Scientist: The starting design is an 88-residue minibinder against a protein adenylyltransferase from Methanocorpusculaceae.

The target is: MSEYVSIKNRVLTQLSASLSTLQTAYGIEFLALFGSVARGEDTPYSDIDLLYTFKPEFDTFDNYLALAEYLESILERKVDLVSFEYLKPRIRSNIQKDVIFCGTGKAAV

The starting binder is: MTLEEQFYNALLRKEKEYANSSPEEFLEAIKKAVRQAIGFNMQHVLGSYDSEIFREKEKLLNKEVEKLFKKGSEDMKKVFDEVMDVLQ

Folding the sequences together gives this model.
Amino acid sequence: MSEYVSIKNRVLTQLSASLSTLQTAYGIEFLALFGSVARGEDTPYSDIDLLYTFKPEFDTFDNYLALAEYLESILERKVDLVSFEYLKPRIRSNIQKDVIFCGTGKAAV
Amino acid sequence: MTLEEQFYNALLRKEKEYANSSPEEFLEAIKKAVRQAIGFNMQHVLGSYDSEIFREKEKLLNKEVEKLFKKGSEDMKKVFDEVMDVLQ
Repeated sequence: MSEYVSIKNRVLTQLSASLSTLQTAYGIEFLALFGSVARGEDTPYSDIDLLYTFKPEFDTFDNYLALAEYLESILERKVDLVSFEYLKPRIRSNIQKDVIFCGTGKAAV
Repeated sequence: MTLEEQFYNALLRKEKEYANSSPEEFLEAIKKAVRQAIGFNMQHVLGSYDSEIFREKEKLLNKEVEKLFKKGSEDMKKVFDEVMDVLQ
């Protein structure tokens, strides 16, 4: 019986392959992985924690829902979409230790 | 358009989209939409995010939505009302 292997590298690969769609269809300016998956400490039951920002014209509930459905479809796990803008300062600093930038059209978005 | 209006419209679109789907598939689609409404509301309306509170609200709403569907009530107005009560 094989041991569980973290999905970290698979998630990063899948997100990188999807960057064009994320940018053009969903208006993503910034996307990063954090939490247990980013640390390689995930279990089979772990959700995937993602930090994001949208271009202003894409910042709607309809787009947020569509993005979540798309990501859950390609990653085959529940996704927690957390807005970088709405993180409390103390939580931001803790997350920054583990954050892995996944990319945008331009890295400095 | 308000979050409440956007969410209610999303429920109606799911109802139309899943009109020919099994009841189980429709229920799961609604639970997923409700989950995302919790997260969006916490961040965009309440101005903060807390994963423990998120999980508590999700668990509660899953139970309430499942209860409505068991009674044969796939009424999106009732689902909307339950969600708004919990988000308050």

How do they fit together?

Colleague: Binder helices 1 and 2 surround target F61, and helix 2 also covers target Y64, L65 and V82. Nearby, binder R35 reaches into a cluster of acidic residues. All structures and outcomes here are computed, so each verdict reflects a prediction rather than a measurement.

Scientist: Binder Y49 sits in a loop, against target V82. What does Y49→F do?

Colleague: Predicted binding is essentially unchanged. Phenylalanine keeps the V82 contact, so the hydroxyl seems dispensable in this setting. The start remains the working design.

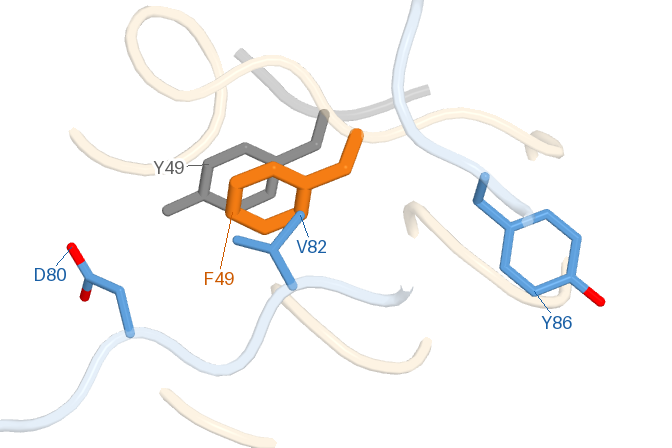
Binder Y49→F near target D80, V82 and Y86, with the old side chain gray, the new one orange and target residues blue. Dashes in these pictures mark polar contacts in a single prediction; the text counts only contacts that most of the models share.

Scientist: Binder Q43, in helix 2, hydrogen-bonds to target Y64 and the backbone of L81 and S83, and touches V82 and Y86. What about Q43→L?

Colleague: That candidate comes out far behind in the prediction. Leucine rests against target Y64 and V82 but loses the hydrogen bonds, perhaps covering polar groups it cannot satisfy.

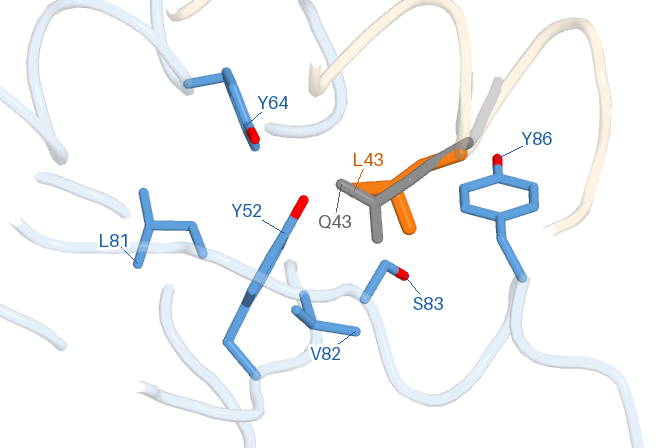
Binder Q43→L among target Y64, L81, V82 and S83.

Scientist: Binder R35, also in helix 2, forms salt bridges with target D47, E72 and D80, bonds to the V79 backbone and lies against the like-charged K78. And R35→I?

Colleague: The modelled interface deteriorates sharply. Isoleucine makes no lasting contact, probably lacking both the reach and the charge for this patch.

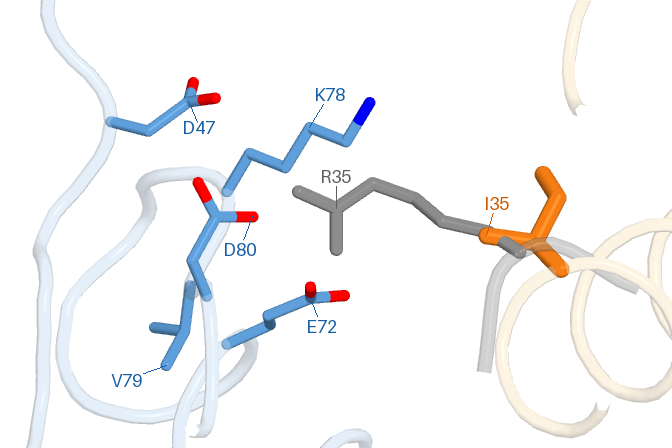
Binder R35→I with target D47, E72, K78 and D80.

Scientist: What if Q43→I replaces the binder glutamine that bonds to target Y64, L81 and S83?

Colleague: Predicted binding is weaker. Isoleucine touches target Y64, V82, S83 and Y86, but a purely hydrophobic side chain appears ill suited to this partly polar spot.

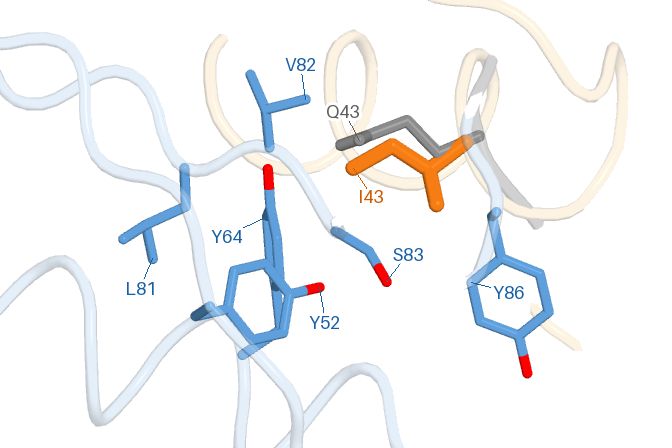
Binder Q43→I beside target Y64, V82, S83 and Y86.

Scientist: Binder A10, in helix 1, only grazes target F61 and L65. How does A10→L fare?

Colleague: It brings a large predicted loss. The binder can no longer be placed reliably, so there are no new contacts to interpret. Possibly leucine needs more room than this position offers.

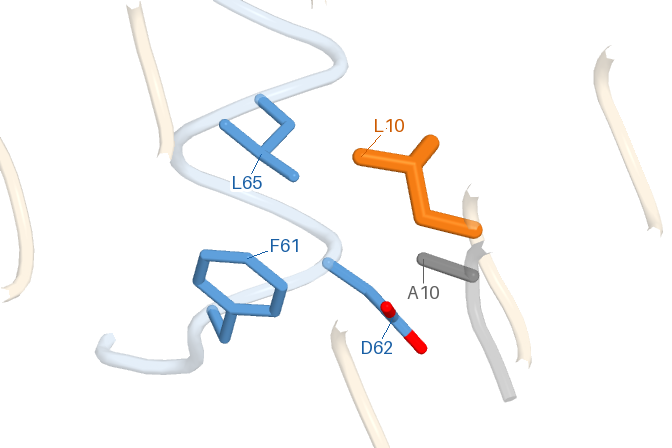
Binder A10→L near target F61, D62 and L65.

Scientist: On the same helix, binder Q6 leans on target F61 and hydrogen-bonds to its backbone. What happens with Q6→Y?

Colleague: The replacement is predicted to destabilize the complex. Tyrosine contacts target F61 and D62, which apparently does not repay the lost backbone bond.

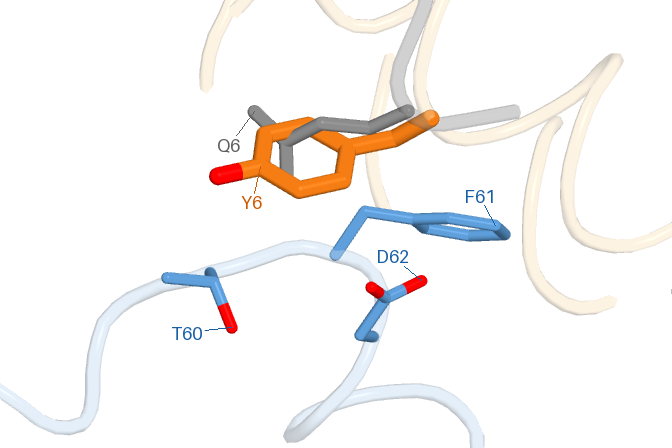
Binder Q6→Y alongside target T60, F61 and D62.

Scientist: Binder H44, in helix 2, hydrogen-bonds to target D59 and touches Y86. What comes of H44→F?

Colleague: It falls behind in the prediction. Phenylalanine keeps the Y86 contact without the D59 bond, and a rigid, nonpolar ring may sit awkwardly at this polar edge.

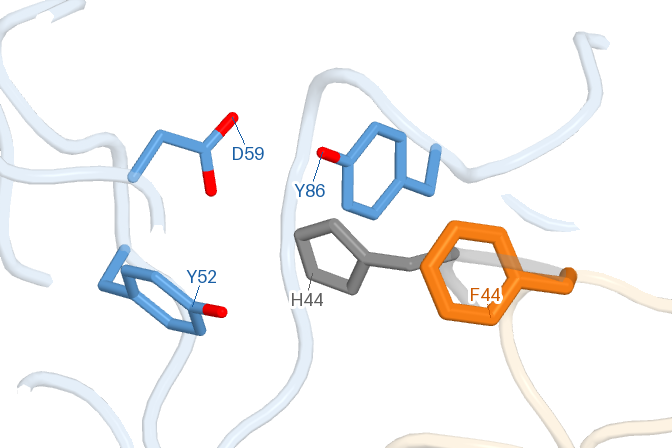
Binder H44→F with target Y52, D59 and Y86.

Scientist: Binder Q36 lies in helix 2, across target Y64, L65 and A68. How about Q36→R?

Colleague: The modelled interface deteriorates. Arginine keeps those neighbours and adds contact with target F61, a salt bridge to E72 and a bond to the V79 backbone, so the contacts alone don't explain it. It might compete with binder R35 for those last partners.

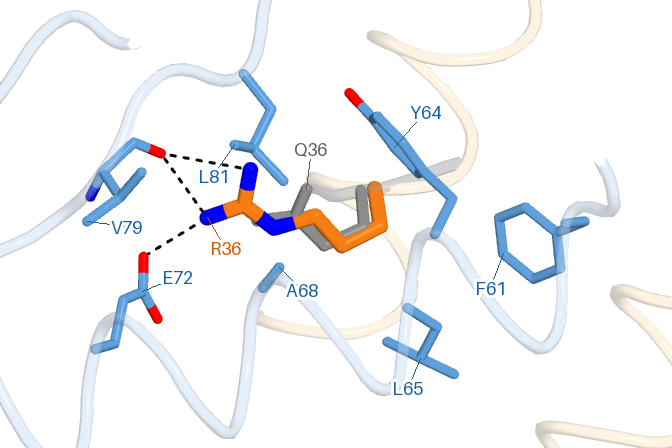
Binder Q36→R among target F61, Y64, L65, E72 and V79.

Scientist: R35→E reverses the binder charge facing target D47, E72 and D80. What follows?

Colleague: A predicted loss, though milder than with isoleucine. Glutamate gives up the acidic partners but pairs with target K78. Binder K32 also pairs with target E72, and binder G47 makes a backbone bond with target K88, which may partly compensate.

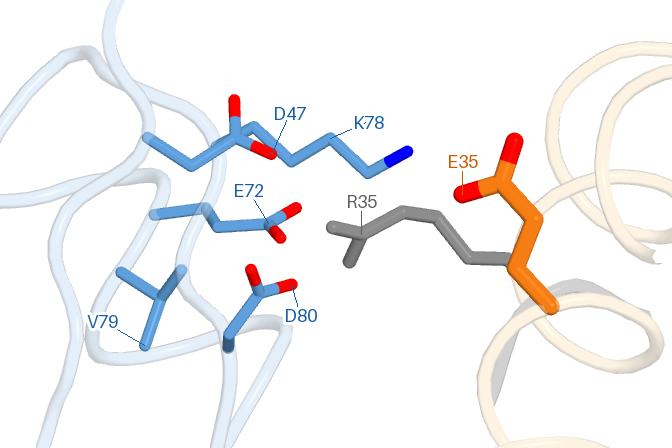
Binder R35→E near target D47, E72, K78 and D80.

Scientist: Binder S51, in helix 3, has no regular partner on the target. What does S51→K do?

Colleague: Predicted binding is stronger. Lysine forms salt bridges with target D49 and D80, and binder R55 gains one with target D47. A long, positive side chain likely reaches acids that serine cannot. The working design now carries K51.

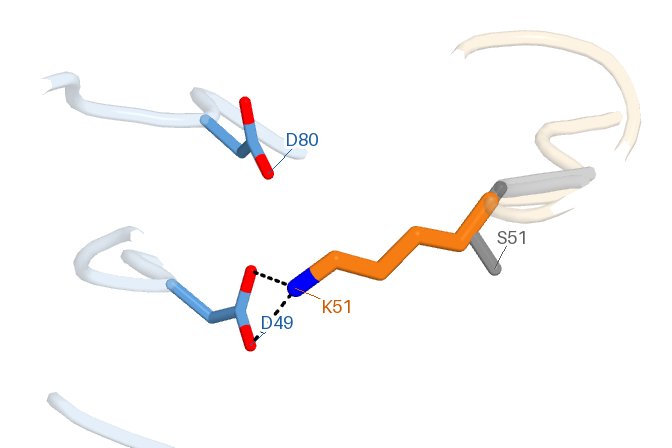
Binder S51→K beside target D49 and D80.

Scientist: On that background, Q43→E puts an acid where the binder's amide bonds to target Y64, L81 and S83. How does it compare?

Colleague: It comes out behind in the prediction. Glutamate keeps the S83 bond and finds target Y52, but loses the Y64 and L81 bonds. Partly burying a charge here is probably costly.

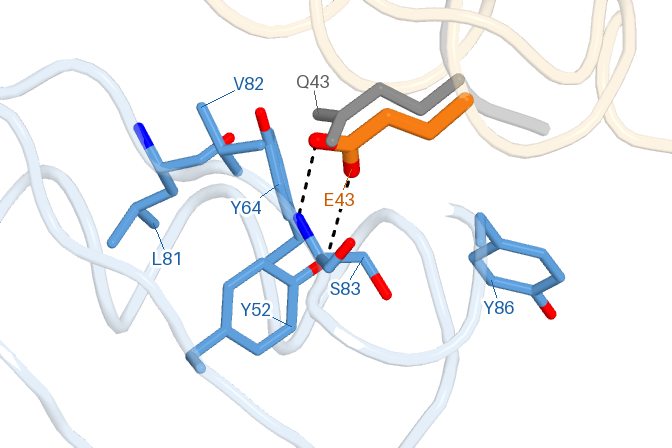
Binder Q43→E with target Y52, Y64, L81 and S83.

Scientist: And H44→M, at the binder histidine that meets target D59 and Y86?

Colleague: The prediction stays about level, so H44 remains. Methionine has no persistent contact, while binder Y49 gains a hydrogen bond to target D80. Losing the D59 bond is therefore unlikely to be the whole explanation for phenylalanine's result.

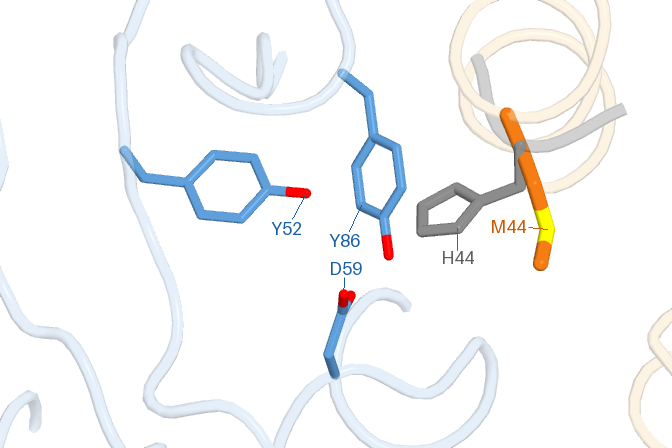
Binder H44→M near target Y52, D59 and Y86.

Scientist: R35→K offers a different positive side chain to target D47, E72 and D80. What is the result?

Colleague: Weaker predicted binding. Lysine keeps those salt bridges and the bond to target V79, but no longer lies against target K78, which also loses its pairing with binder E58. Arginine's broad, flat tip seems to matter beyond its charge.

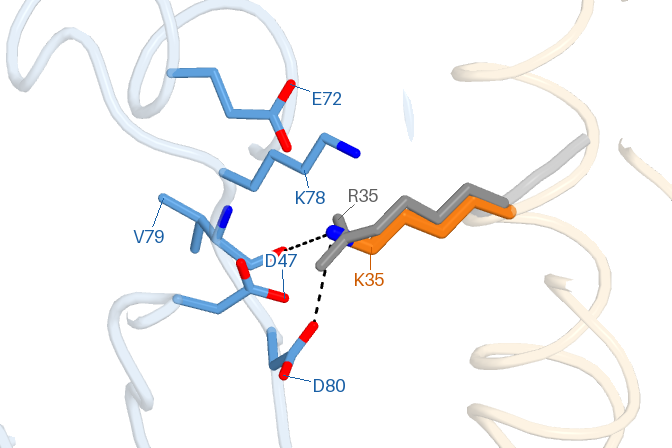
Binder R35→K among target D47, E72, K78, V79 and D80.

Scientist: What about R35→W, exchanging the same salt-bridging binder arginine for an aromatic residue?

Colleague: That is predicted to destabilize the complex greatly. Tryptophan lies over target K78, V79 and D80 with no salt bridges, suggesting that bulk cannot substitute for charge pairing here.

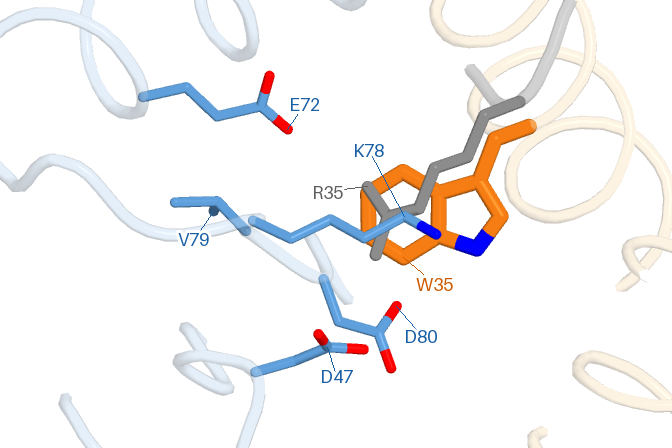
Binder R35→W alongside target K78, V79 and D80.

Scientist: Binder A33, in helix 2, touches target L65. How does A33→V turn out?

Colleague: The modelled interface improves. Valine still meets L65, plausibly filling the space more snugly, and binder Q6 now touches target D62 and bonds to its backbone. V33 joins K51 in the working design.

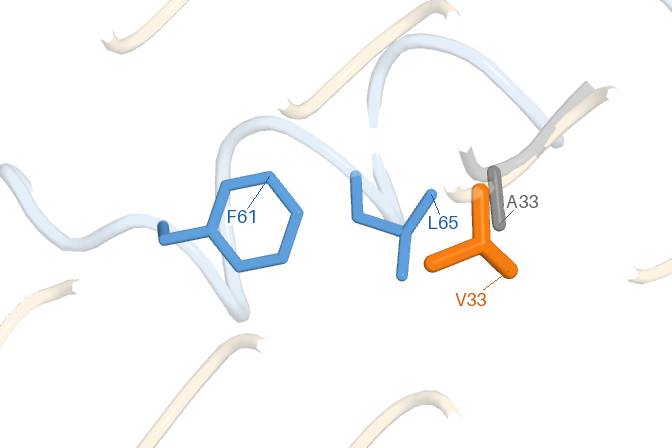
Binder A33→V beside target F61 and L65.

Scientist: In this design, binder Q43 bonds to target Y64, L81 and S83 and touches V82. What does Q43→T give?

Colleague: A predicted gain, and T43 is carried forward. Threonine keeps only the V82 contact, but hydrogen bonds appear elsewhere: binder F40's backbone to target Y64, binder G47's backbone to that of target K88, and binder Y49 to target D80. So glutamine's own bonds are not essential. A small, neutral, polar residue may let its neighbours settle closer, as leucine, isoleucine and glutamate apparently do not, though those candidates have different backgrounds.

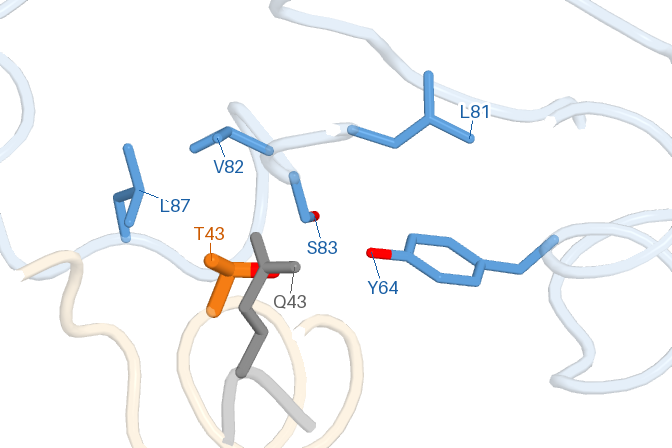
Binder Q43→T with target Y64, L81, V82 and S83.

Scientist: Q36→S shortens the binder side chain lying across target Y64, L65 and A68. What changes?

Colleague: Predicted binding holds about steady, and Q36 stays. Serine touches target F61, Y64 and L65. Binder A10 and V33 gain contact with F61, while binder Q6 loses its bond to target D62, so the shifts may cancel.

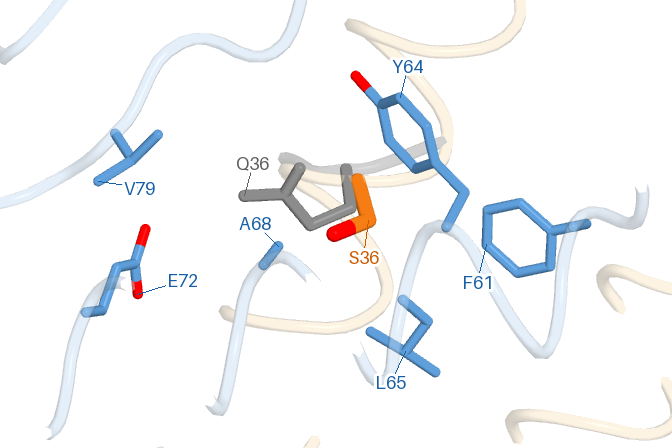
Binder Q36→S near target F61, Y64, L65 and A68.

Scientist: Binder D85, in helix 4, makes no sustained contact with the target. And D85→G?

Colleague: There is no clear predicted gain or loss, so D85 is kept. Glycine is also out of the target's reach, which probably explains it, although binder Y49 loses its bond to target D80.

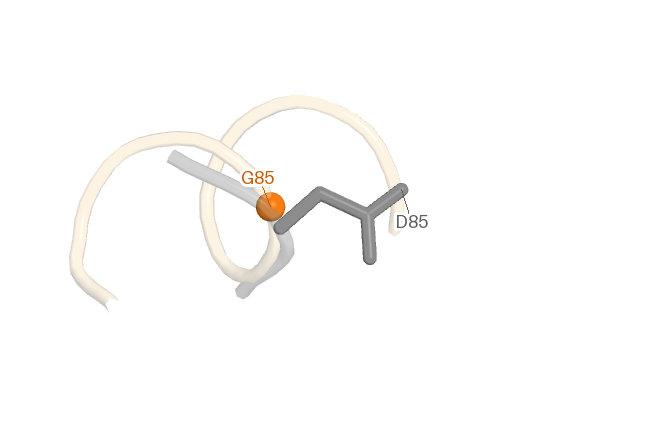
Binder D85→G, with no target residue close enough to draw.

Scientist: Which design is best overall?

Colleague: The one carrying A33→V/Q43→T/S51→K. It comes out far ahead of the start in the prediction, with a confidently modelled interface.

Its sequence is: MTLEEQFYNALLRKEKEYANSSPEEFLEAIKKVVRQAIGFNMTHVLGSYDKEIFREKEKLLNKEVEKLFKKGSEDMKKVFDEVMDVLQ

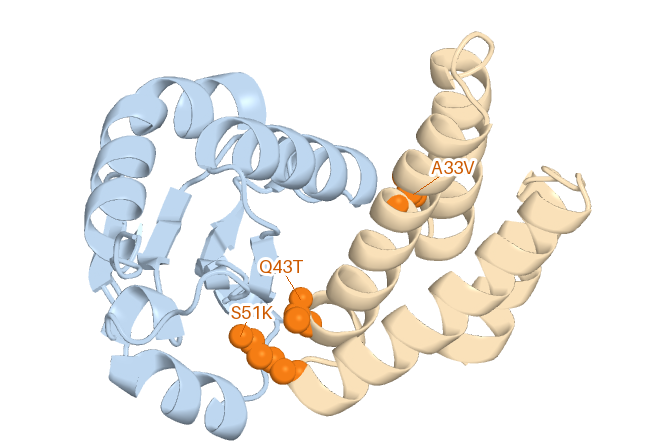
The final complex, with the target pale blue, the binder pale orange and the side chains from A33→V/Q43→T/S51→K as orange spheres.

Scientist: So what does this target want from a binder?

Colleague: The predictions favor a hydrophobic centre with charge pairing around it. Binder L3, F7, A37 and F40 enclose target F61, Q6 bonds to the backbone there, and valine at binder 33 suits target L65. For the acidic patch, they favor arginine at binder 35, pairing with target E72 and D80, and lysine at 51, pairing with target D49. Binder R13, K14 and E58 meet target D62, E69 and K78, respectively. At binder 43, small, polar threonine does best, with the following loop bonding to the target through G47 and Y49.

They disfavor every replacement tried at binder 35, especially hydrophobic ones, along with leucine, isoleucine or glutamate at 43, leucine at 10, tyrosine at 6, phenylalanine at 44 and arginine at 36. Extra contacts from one side chain do not guarantee stronger predicted binding, so each residue needs to suit its neighbours as well as the target.